# Binder Sequence Changes at the Strand and Loop Surface of a YopX Family Protein

The target is a YopX family protein from Bacteria, and the binder is a minibinder of 66 residues.

Target sequence: MYNNRIIKFRAWMNDSMFYNHSVSLEIDGTVHFLDTDGNWEVDYKNERVILMQYTGLKDKSGKEIYEGDILHFQTYEGGGFGKVGIECYAEVVYGHHNLTDNCLYGSQGFYLLTSKSQRPSSISYWIKSHNALVAGNIHDNPELIN

Starting binder sequence: MEELIRKLSEVLAEATDPQSQHHARLVIQAAREEGNGPQGEDVARESRLVIGILQKKNARERRAAQ

This is the structural model for those sequences.
Amino acid sequence: MYNNRIIKFRAWMNDSMFYNHSVSLEIDGTVHFLDTDGNWEVDYKNERVILMQYTGLKDKSGKEIYEGDILHFQTYEGGGFGKVGIECYAEVVYGHHNLTDNCLYGSQGFYLLTSKSQRPSSISYWIKSHNALVAGNIHDNPELIN
Amino acid sequence: MEELIRKLSEVLAEATDPQSQHHARLVIQAAREEGNGPQGEDVARESRLVIGILQKKNARERRAAQ
């Protein structure tokens, strides 16, 4: 079964976040962007613009989730008396990953890395089971991951 | 959002180059479609950035034409 994915990006440049309406990505990967002087420029080597792809997923509130977003959710930790609610922040990352120790080859795609364990996990799981919401992103809010 | 759309329309009306006009129209469309929806803060942020850059560019071009 094949379906048409929504393919769009946001861009980080000069301490600013541009969404799909002010940055043009050509099919060959060339990026056209508006610099701070109002001139349209071309980034042939991706040296000036950091692209972040839309994952195709929305958080519980309906906000679109992009690569580099930081999701916030609550979970429980510990096996002792009483459960302890823990606030978690996790970065949305693209790459090769294993969600379980039993997966010999892993998968290529978007996943979450928690700041605490650095363990890959499923984005959809945390949205559905723990109401994960976009809290920021690694460019605007690097402090959320530390 | 209505004020951001108004300001975007002003910079669009003064812009002379096709790429600035194209992207200003796209941001306006996004702002009208999203309103106060879940992407609203992101659209507003992008709108303010584009307004600021194009206001500066348009002012520079006005001075050069005098």

Every structure and every binding effect described here is the output of a computation, not a laboratory measurement.

## Helices 2 and 3 around target His21

The first mutant carries three swaps on binder helix 2, Q19M/H23F/A30G. Binding after Q19M/H23F/A30G is predicted to be weaker. In the baseline, which is the starting design, Gln19 packs against target Trp40 and Ala30 against target His21. His23 does more: it touches His21, Ser22 and Trp40 and hydrogen-bonds to Ser24 and to the backbone of His21. The mutant's interface is not modelled with confidence, so its new contacts cannot be read. Phenylalanine cannot replace the histidine's hydrogen bonds, which may contribute, but the three swaps are not separated. The baseline stands.

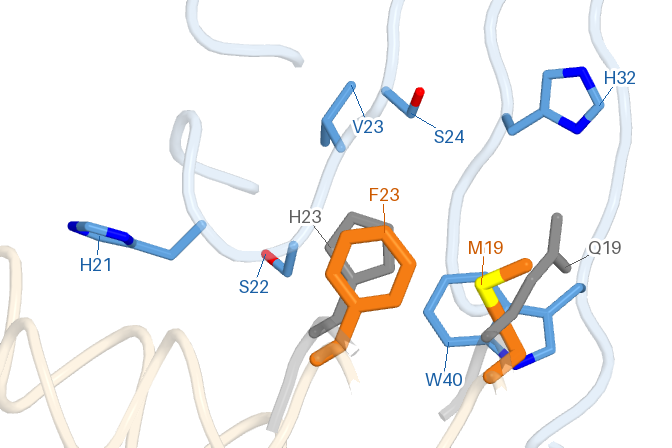
Close-up of H23F and Q19M near target His21, Ser22 and Trp40, with the old side chains gray, the new ones orange and the target's residues blue. Throughout, dashed lines are the polar contacts of just the one model drawn; the text counts only contacts that most of the models share.

The next mutant, H23T/A30E/E46Y, changes helix 2 twice and helix 3 once. With H23T/A30E/E46Y, the binder may well bind the target far less avidly, according to the prediction. Baseline Glu46 sits on helix 3 among target Tyr19, His21 and Ser22, packing on all three and hydrogen-bonding to His21, to Ser22 and to the backbone of Tyr19 and Ser22. Tyrosine is bulkier and lacks the carboxylate, so this network is probably hard for it to reproduce. The new pose is uncertain, and the shares of H23T and A30E are unknown. The baseline is unchanged.

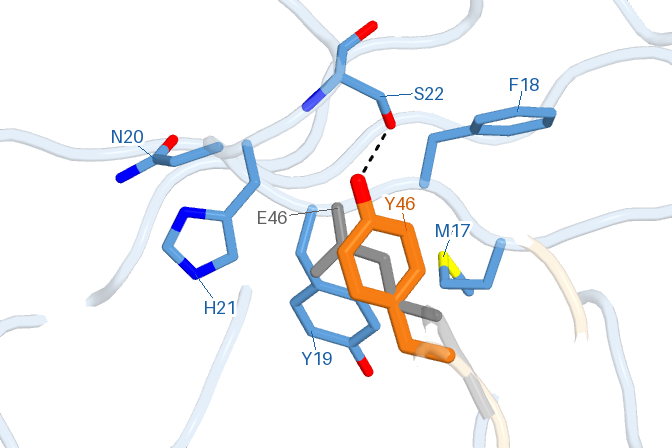
Close-up of E46Y with target Phe18, Tyr19, His21 and Ser22.

D17E/L49F pairs a swap in a binder loop with one on helix 3. Relative to the baseline, D17E/L49F is computed to make the interaction with the target much weaker. Asp17 only grazes target Trp40, whereas Leu49 packs against target Ser16 and Phe18. A larger aromatic ring at position 49 may not fit where leucine does, although the model gives no dependable pose to confirm this and D17E is not tested separately. Neither swap is kept.

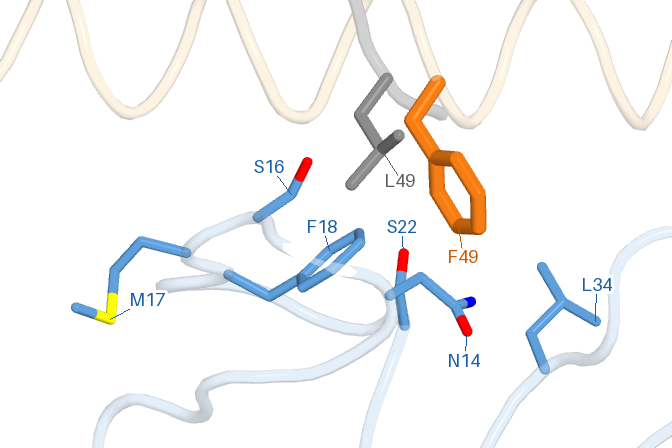
Close-up of L49F with target Ser16, Phe18 and Leu34.

H23L is a single swap on helix 2. Against the target, the H23L form is expected to perform on a par with the baseline. Leucine keeps the packing on Ser22 and Trp40 but gives up the contact with His21 and the hydrogen bonds to Ser24 and the His21 backbone. Elsewhere, binder Lys56 gains contact with target Asp37, while Glu46 no longer packs on Ser22. Leucine's greasy contact may offset the lost polar ones. The swap is not carried forward at this point.

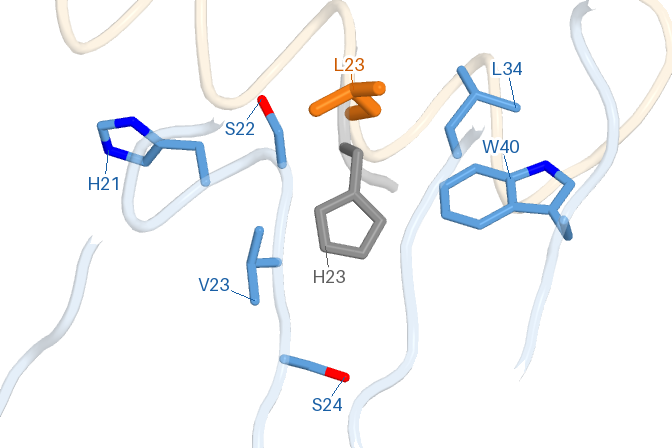
Close-up of H23L with target His21, Ser22 and Trp40.

## Helix 3 from the Gly62–Glu64 loop to Gly38

Q39Y/R45V/K57D alters three helix 3 positions. Following Q39Y/R45V/K57D, the modelled binder–target complex shows severely impaired binding. In the baseline, Gln39 packs on target Lys63 and Glu64 and hydrogen-bonds to the backbone of Gly62 and Glu64, Arg45 forms a salt bridge with target Asp140, and Lys57 packs on target Gly38. No reliable pose shows what replaces these contacts. One plausible factor is K57D, which puts a negative charge near target Asp37, but the swaps arrive together. The baseline stays as it was.

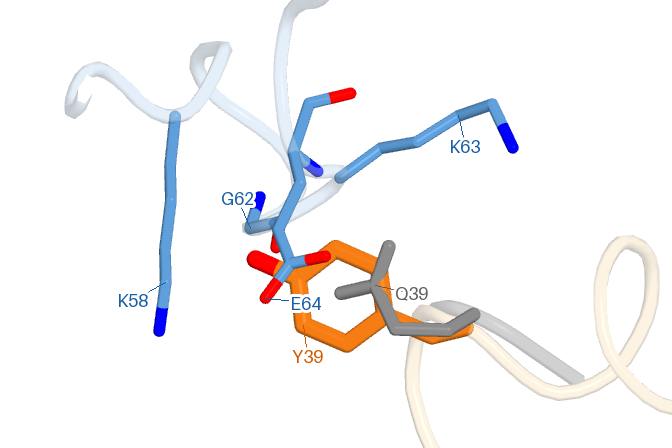
Close-up of Q39Y, laid onto the earlier design's pose, with target Gly62, Lys63 and Glu64.

L49S/K57E changes two helix 3 residues. Binding after L49S/K57E is predicted to be much weaker. Leu49 starts out packed on Ser16 and Phe18, and Lys57 on Gly38. The mutant's contacts are not resolved with confidence. Serine is small and polar, so it probably makes a poorer partner for Phe18 than leucine does; how much K57E adds cannot be told here. Both swaps are dropped.

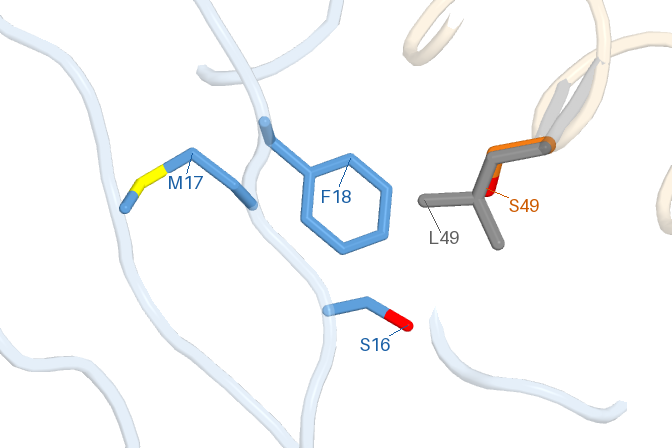
Close-up of L49S, laid onto the earlier design's pose, with target Ser16, Met17 and Phe18.

## Helix 2 between His21 and Trp40

D17E/L26I/K56A combines a loop swap, a helix 2 swap and a helix 3 swap. With D17E/L26I/K56A, the binder may well bind the target less avidly, the model suggests. Isoleucine at 26 still packs on target His21, as leucine does, and neither version of position 17 or 56 holds a firm contact. The differences lie nearby: Ser20 loses its hydrogen bond to Trp40, and His23 trades its hydrogen bond to Ser24 for one to Ser22. The loss at Ser20 may matter, but no swap can be singled out. The baseline remains the starting design.

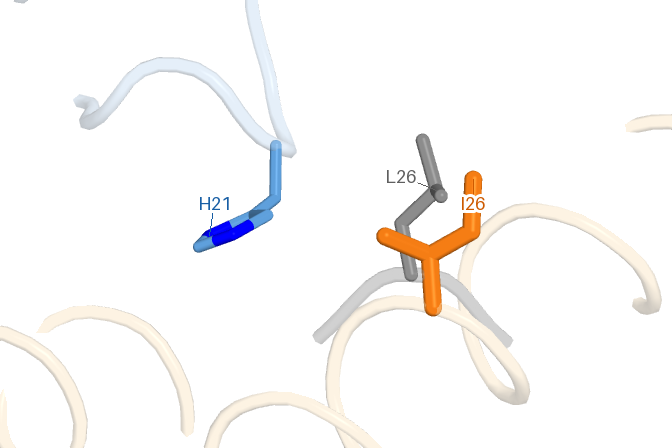
Close-up of L26I with target His21.

Q19R/S20D/H23L places three swaps on helix 2. Relative to the baseline, Q19R/S20D/H23L is predicted to make the interaction with the target stronger. Arg19 packs on Trp40 as Gln19 did, Asp20 keeps the hydrogen bond to Trp40 that Ser20 made, and Leu23 packs on His21, Ser22 and Trp40 without histidine's hydrogen bonds. Arg45 gains contact with target Met17, while Ala30 loses His21 and Glu46 loses its packing on Ser22. These contacts do not clearly explain the gain. H23L alone is roughly neutral, so Q19R, S20D or the combination is the likelier source. All three swaps enter the new baseline.

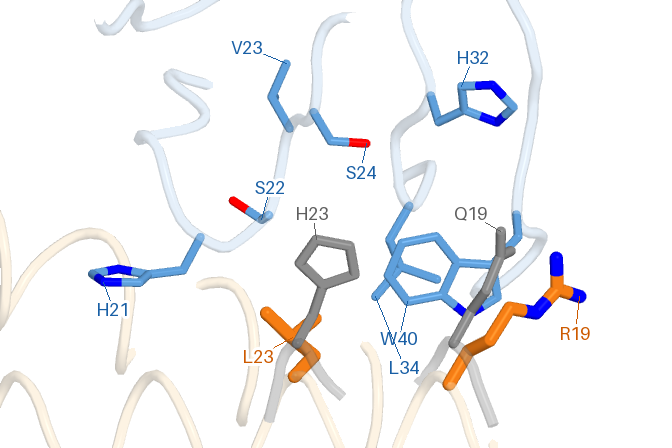
Close-up of H23L and Q19R with target His21, Ser22 and Trp40.

L23F tests a larger side chain at one of those positions. Against the target, the L23F form is expected to perform worse than the baseline. Phenylalanine packs on the same three residues as leucine, His21, Ser22 and Trp40, and Ala30 regains contact with His21. However, binder Glu46 loses its hydrogen bond to the His21 backbone. The bulkier ring may disturb the neighboring contacts even though its own look intact. Leu23 stays in the baseline.

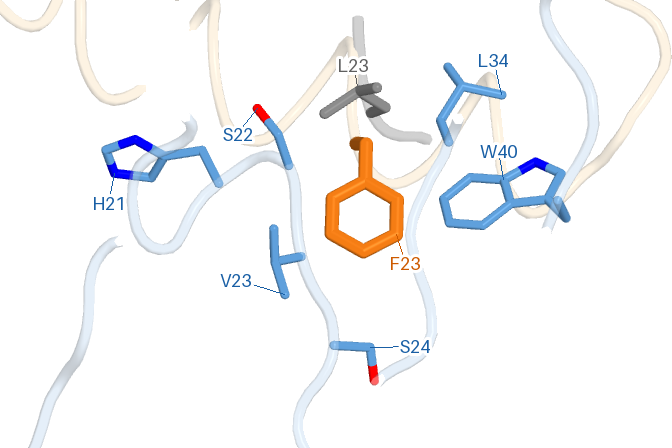
Close-up of L23F with target His21, Ser22 and Trp40.

## The Phe18 strand and the Gly62 loop

D17E/L49Y/L54M joins a loop swap to two on helix 3. Following D17E/L49Y/L54M, the complex shows severely impaired binding in the prediction. Leu49 now packs on Phe18 alone, Leu54 just grazes target Leu34, and Asp17 just grazes Trp40. The mutant's own contacts remain unclear. Tyrosine brings both bulk and a polar hydroxyl to the greasy contact with Phe18, a possible cause, though the other two swaps are not excluded. The baseline does not change.

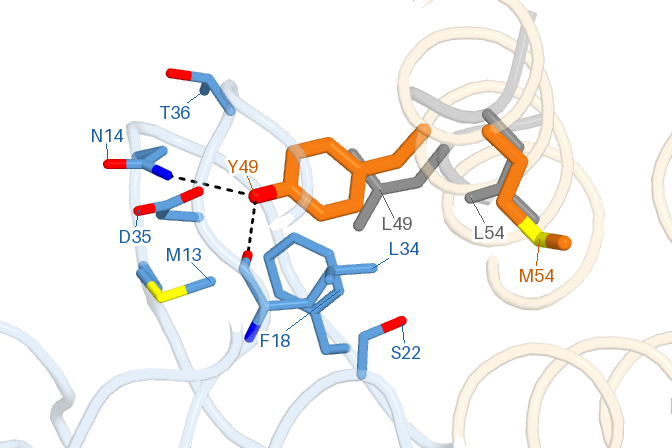
Close-up of L49Y and L54M with target Phe18, Leu34 and Asp35.

P38R/L49A changes the loop before helix 3 and a residue on that helix. Binding after P38R/L49A is predicted to be weaker. Arg38 still packs on target Gly62, as Pro38 does, but Ala49 scarcely reaches Phe18. Gln39 exchanges its hydrogen bonds to the Gly62 and Glu64 backbone for one to the Glu64 side chain; Arg45 loses Met17, and Glu46 gains Phe18. Alanine is probably too small to fill leucine's place, but P38R could also contribute. Neither swap is retained.

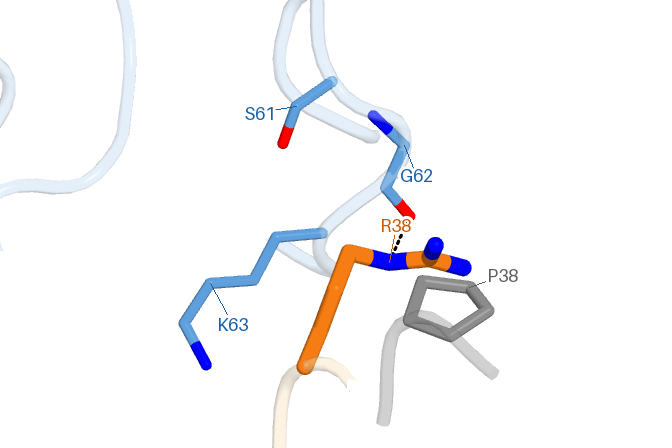
Close-up of P38R with target Ser61, Gly62 and Lys63.

V27L/L49I changes one residue on each helix. With V27L/L49I, the binder may well bind the target more avidly, by the model's estimate. Leu27 packs on target Asn20 where Val27 packed on His21, and Ile49 keeps the contact with Phe18. Pro38 gains Lys63, while Glu46 gains Phe18 and a hydrogen bond to the Tyr19 backbone but loses its packing on Tyr19. Gln39 loses its hydrogen bond to the Gly62 backbone, and Arg45 loses Met17. Isoleucine is as greasy as leucine and similar in size, which fits the preserved contact; the source of the gain is not isolated. Both swaps join the baseline.

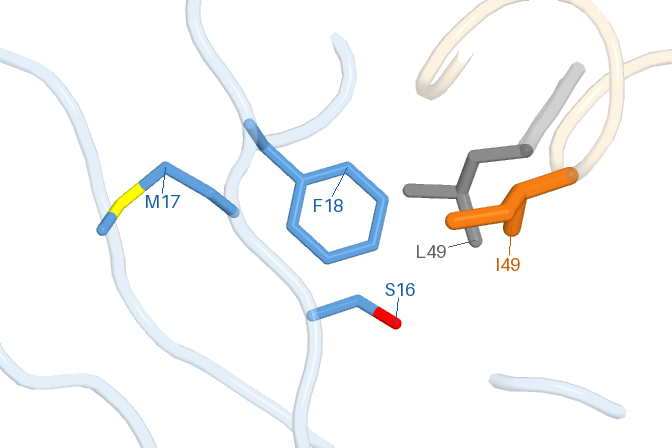
Close-up of L49I with target Ser16, Met17 and Phe18.

## Helix 2 at Asn20 and helix 3 at Gly38

L23Q/R45Y changes one residue on each helix. Relative to the baseline, L23Q/R45Y is computed to make the interaction with the target much weaker. Gln23 gains a hydrogen bond to Ser22 and keeps its packing there and on Trp40, but loses His21. Tyr45 packs on and hydrogen-bonds to Ser16, giving up arginine's salt bridge with Asp140. A polar side chain may suit the position 23 contact less well than leucine, though R45Y is an equally open suspect. The baseline keeps Leu23 and Arg45.

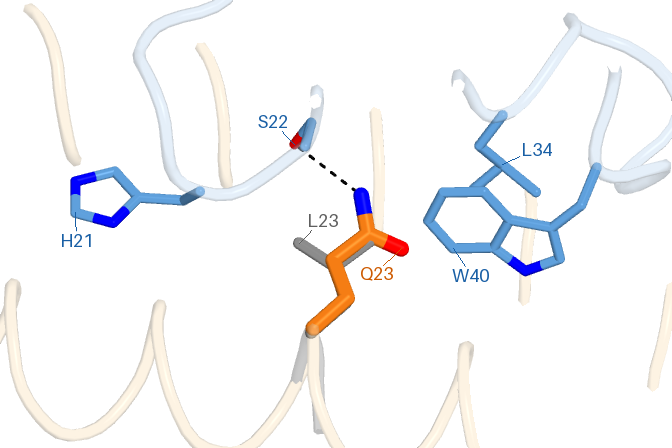
Close-up of L23Q with target His21, Ser22 and Trp40.

L26G removes a side chain from helix 2. Against the target, the L26G form is expected to perform better than the baseline. Leu26 packs on His21; Gly26 instead makes a hydrogen bond to Asn20 through its own backbone. Leu23 adds contact with Asn20 and Glu46 regains Tyr19, while the Arg45–Asp140 salt bridge and Glu46's hydrogen bond to Ser22 disappear. With no side chain in the way, the helix may sit better against Asn20. This swap stands alone, so the predicted gain belongs to it, and Gly26 enters the baseline.

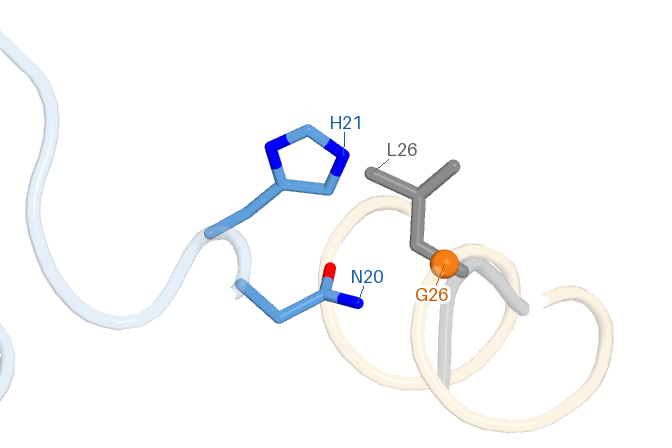
Close-up of L26G with target Asn20 and His21.

K57E reverses a charge on helix 3. Following K57E, the complex shows impaired predicted binding. Lys57 packs on Gly38 and hydrogen-bonds to its backbone; Glu57 merely brushes Asp37 and Gly38. Lys56 gains a hydrogen bond to the target Thr36 backbone, but Leu23 loses Trp40. The negative charge is probably unwelcome beside Asp37. Lys57 is kept.

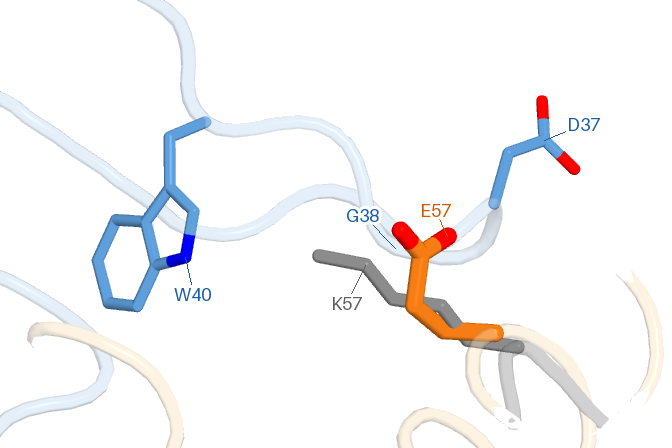
Close-up of K57E with target Asp37, Gly38 and Trp40.

L23K/G26S/K57E makes two swaps on helix 2 and one on helix 3. Binding after L23K/G26S/K57E is predicted to be much weaker. Lys23 hydrogen-bonds to the Asn20 backbone and still packs on Asn20, His21 and Ser22, but loses Trp40. Ser26 packs on and hydrogen-bonds to His21, replacing glycine's backbone bond to Asn20. Glu57 again barely meets Asp37 and Gly38, although Lys56 forms a salt bridge with Asp37. K57E is unfavorable by itself, and the larger drop here suggests that L23K, G26S or both add to the harm. The baseline is unchanged.

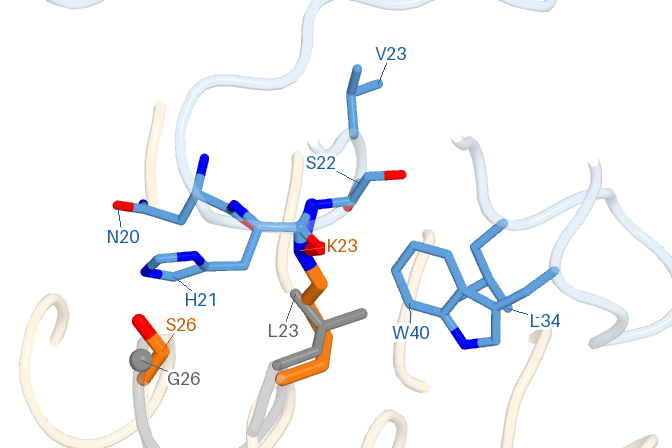
Close-up of L23K and G26S with target Asn20, His21, Ser22 and Trp40.

## The assembled interface

The best design overall carries Q19R/S20D/H23L/L26G/V27L/L49I, and its predicted binding is far stronger than that of the starting design.

Final binder sequence: MEELIRKLSEVLAEATDPRDQHLARGLIQAAREEGNGPQGEDVARESRIVIGILQKKNARERRAAQ

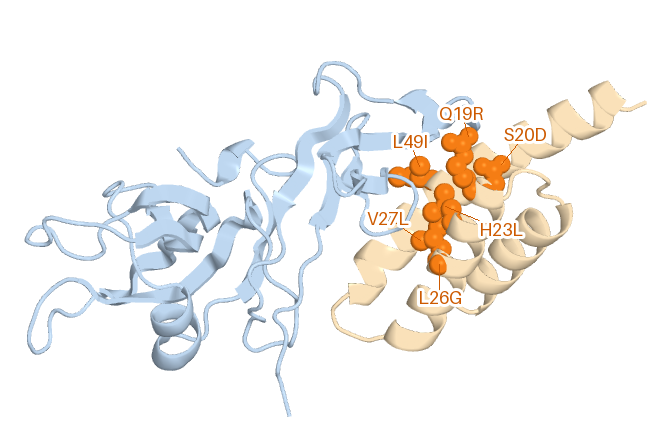
The whole final complex, with the target pale blue, the binder pale orange and the side chains that differ from the start shown as orange spheres.

## What this target wants from a binder

The predictions favor a greasy, mid-sized residue at position 23, over Asn20, His21, Ser22 and Trp40. Leucine matches histidine there and outperforms phenylalanine; threonine, glutamine and lysine appear only in losing combinations. Position 26 favors glycine, whose backbone meets Asn20. Arg19 and Asp20 serve the Trp40 edge well, though their separate merits are untested.

On helix 3, position 49 favors leucine or isoleucine against Phe18. Smaller, polar or aromatic replacements all accompany losses, never in isolation. Lys57 should stay positive beside Gly38 and Asp37, since glutamate is unfavorable even alone. Glu46, bonded to the Tyr19 and Asn20 backbone, and Gln39, at Glu64, are best left in place, though each was replaced only alongside other swaps. Asp42, never varied, pairs its negative charge with Lys63 and also contacts Tyr19. The Arg45–Asp140 salt bridge seems dispensable, because the best design lacks it.

The computed results advise against acidic residues near Asp37, bulk at position 23 and new hydrogen bonds bought at the cost of greasy contact with Trp40 or His21.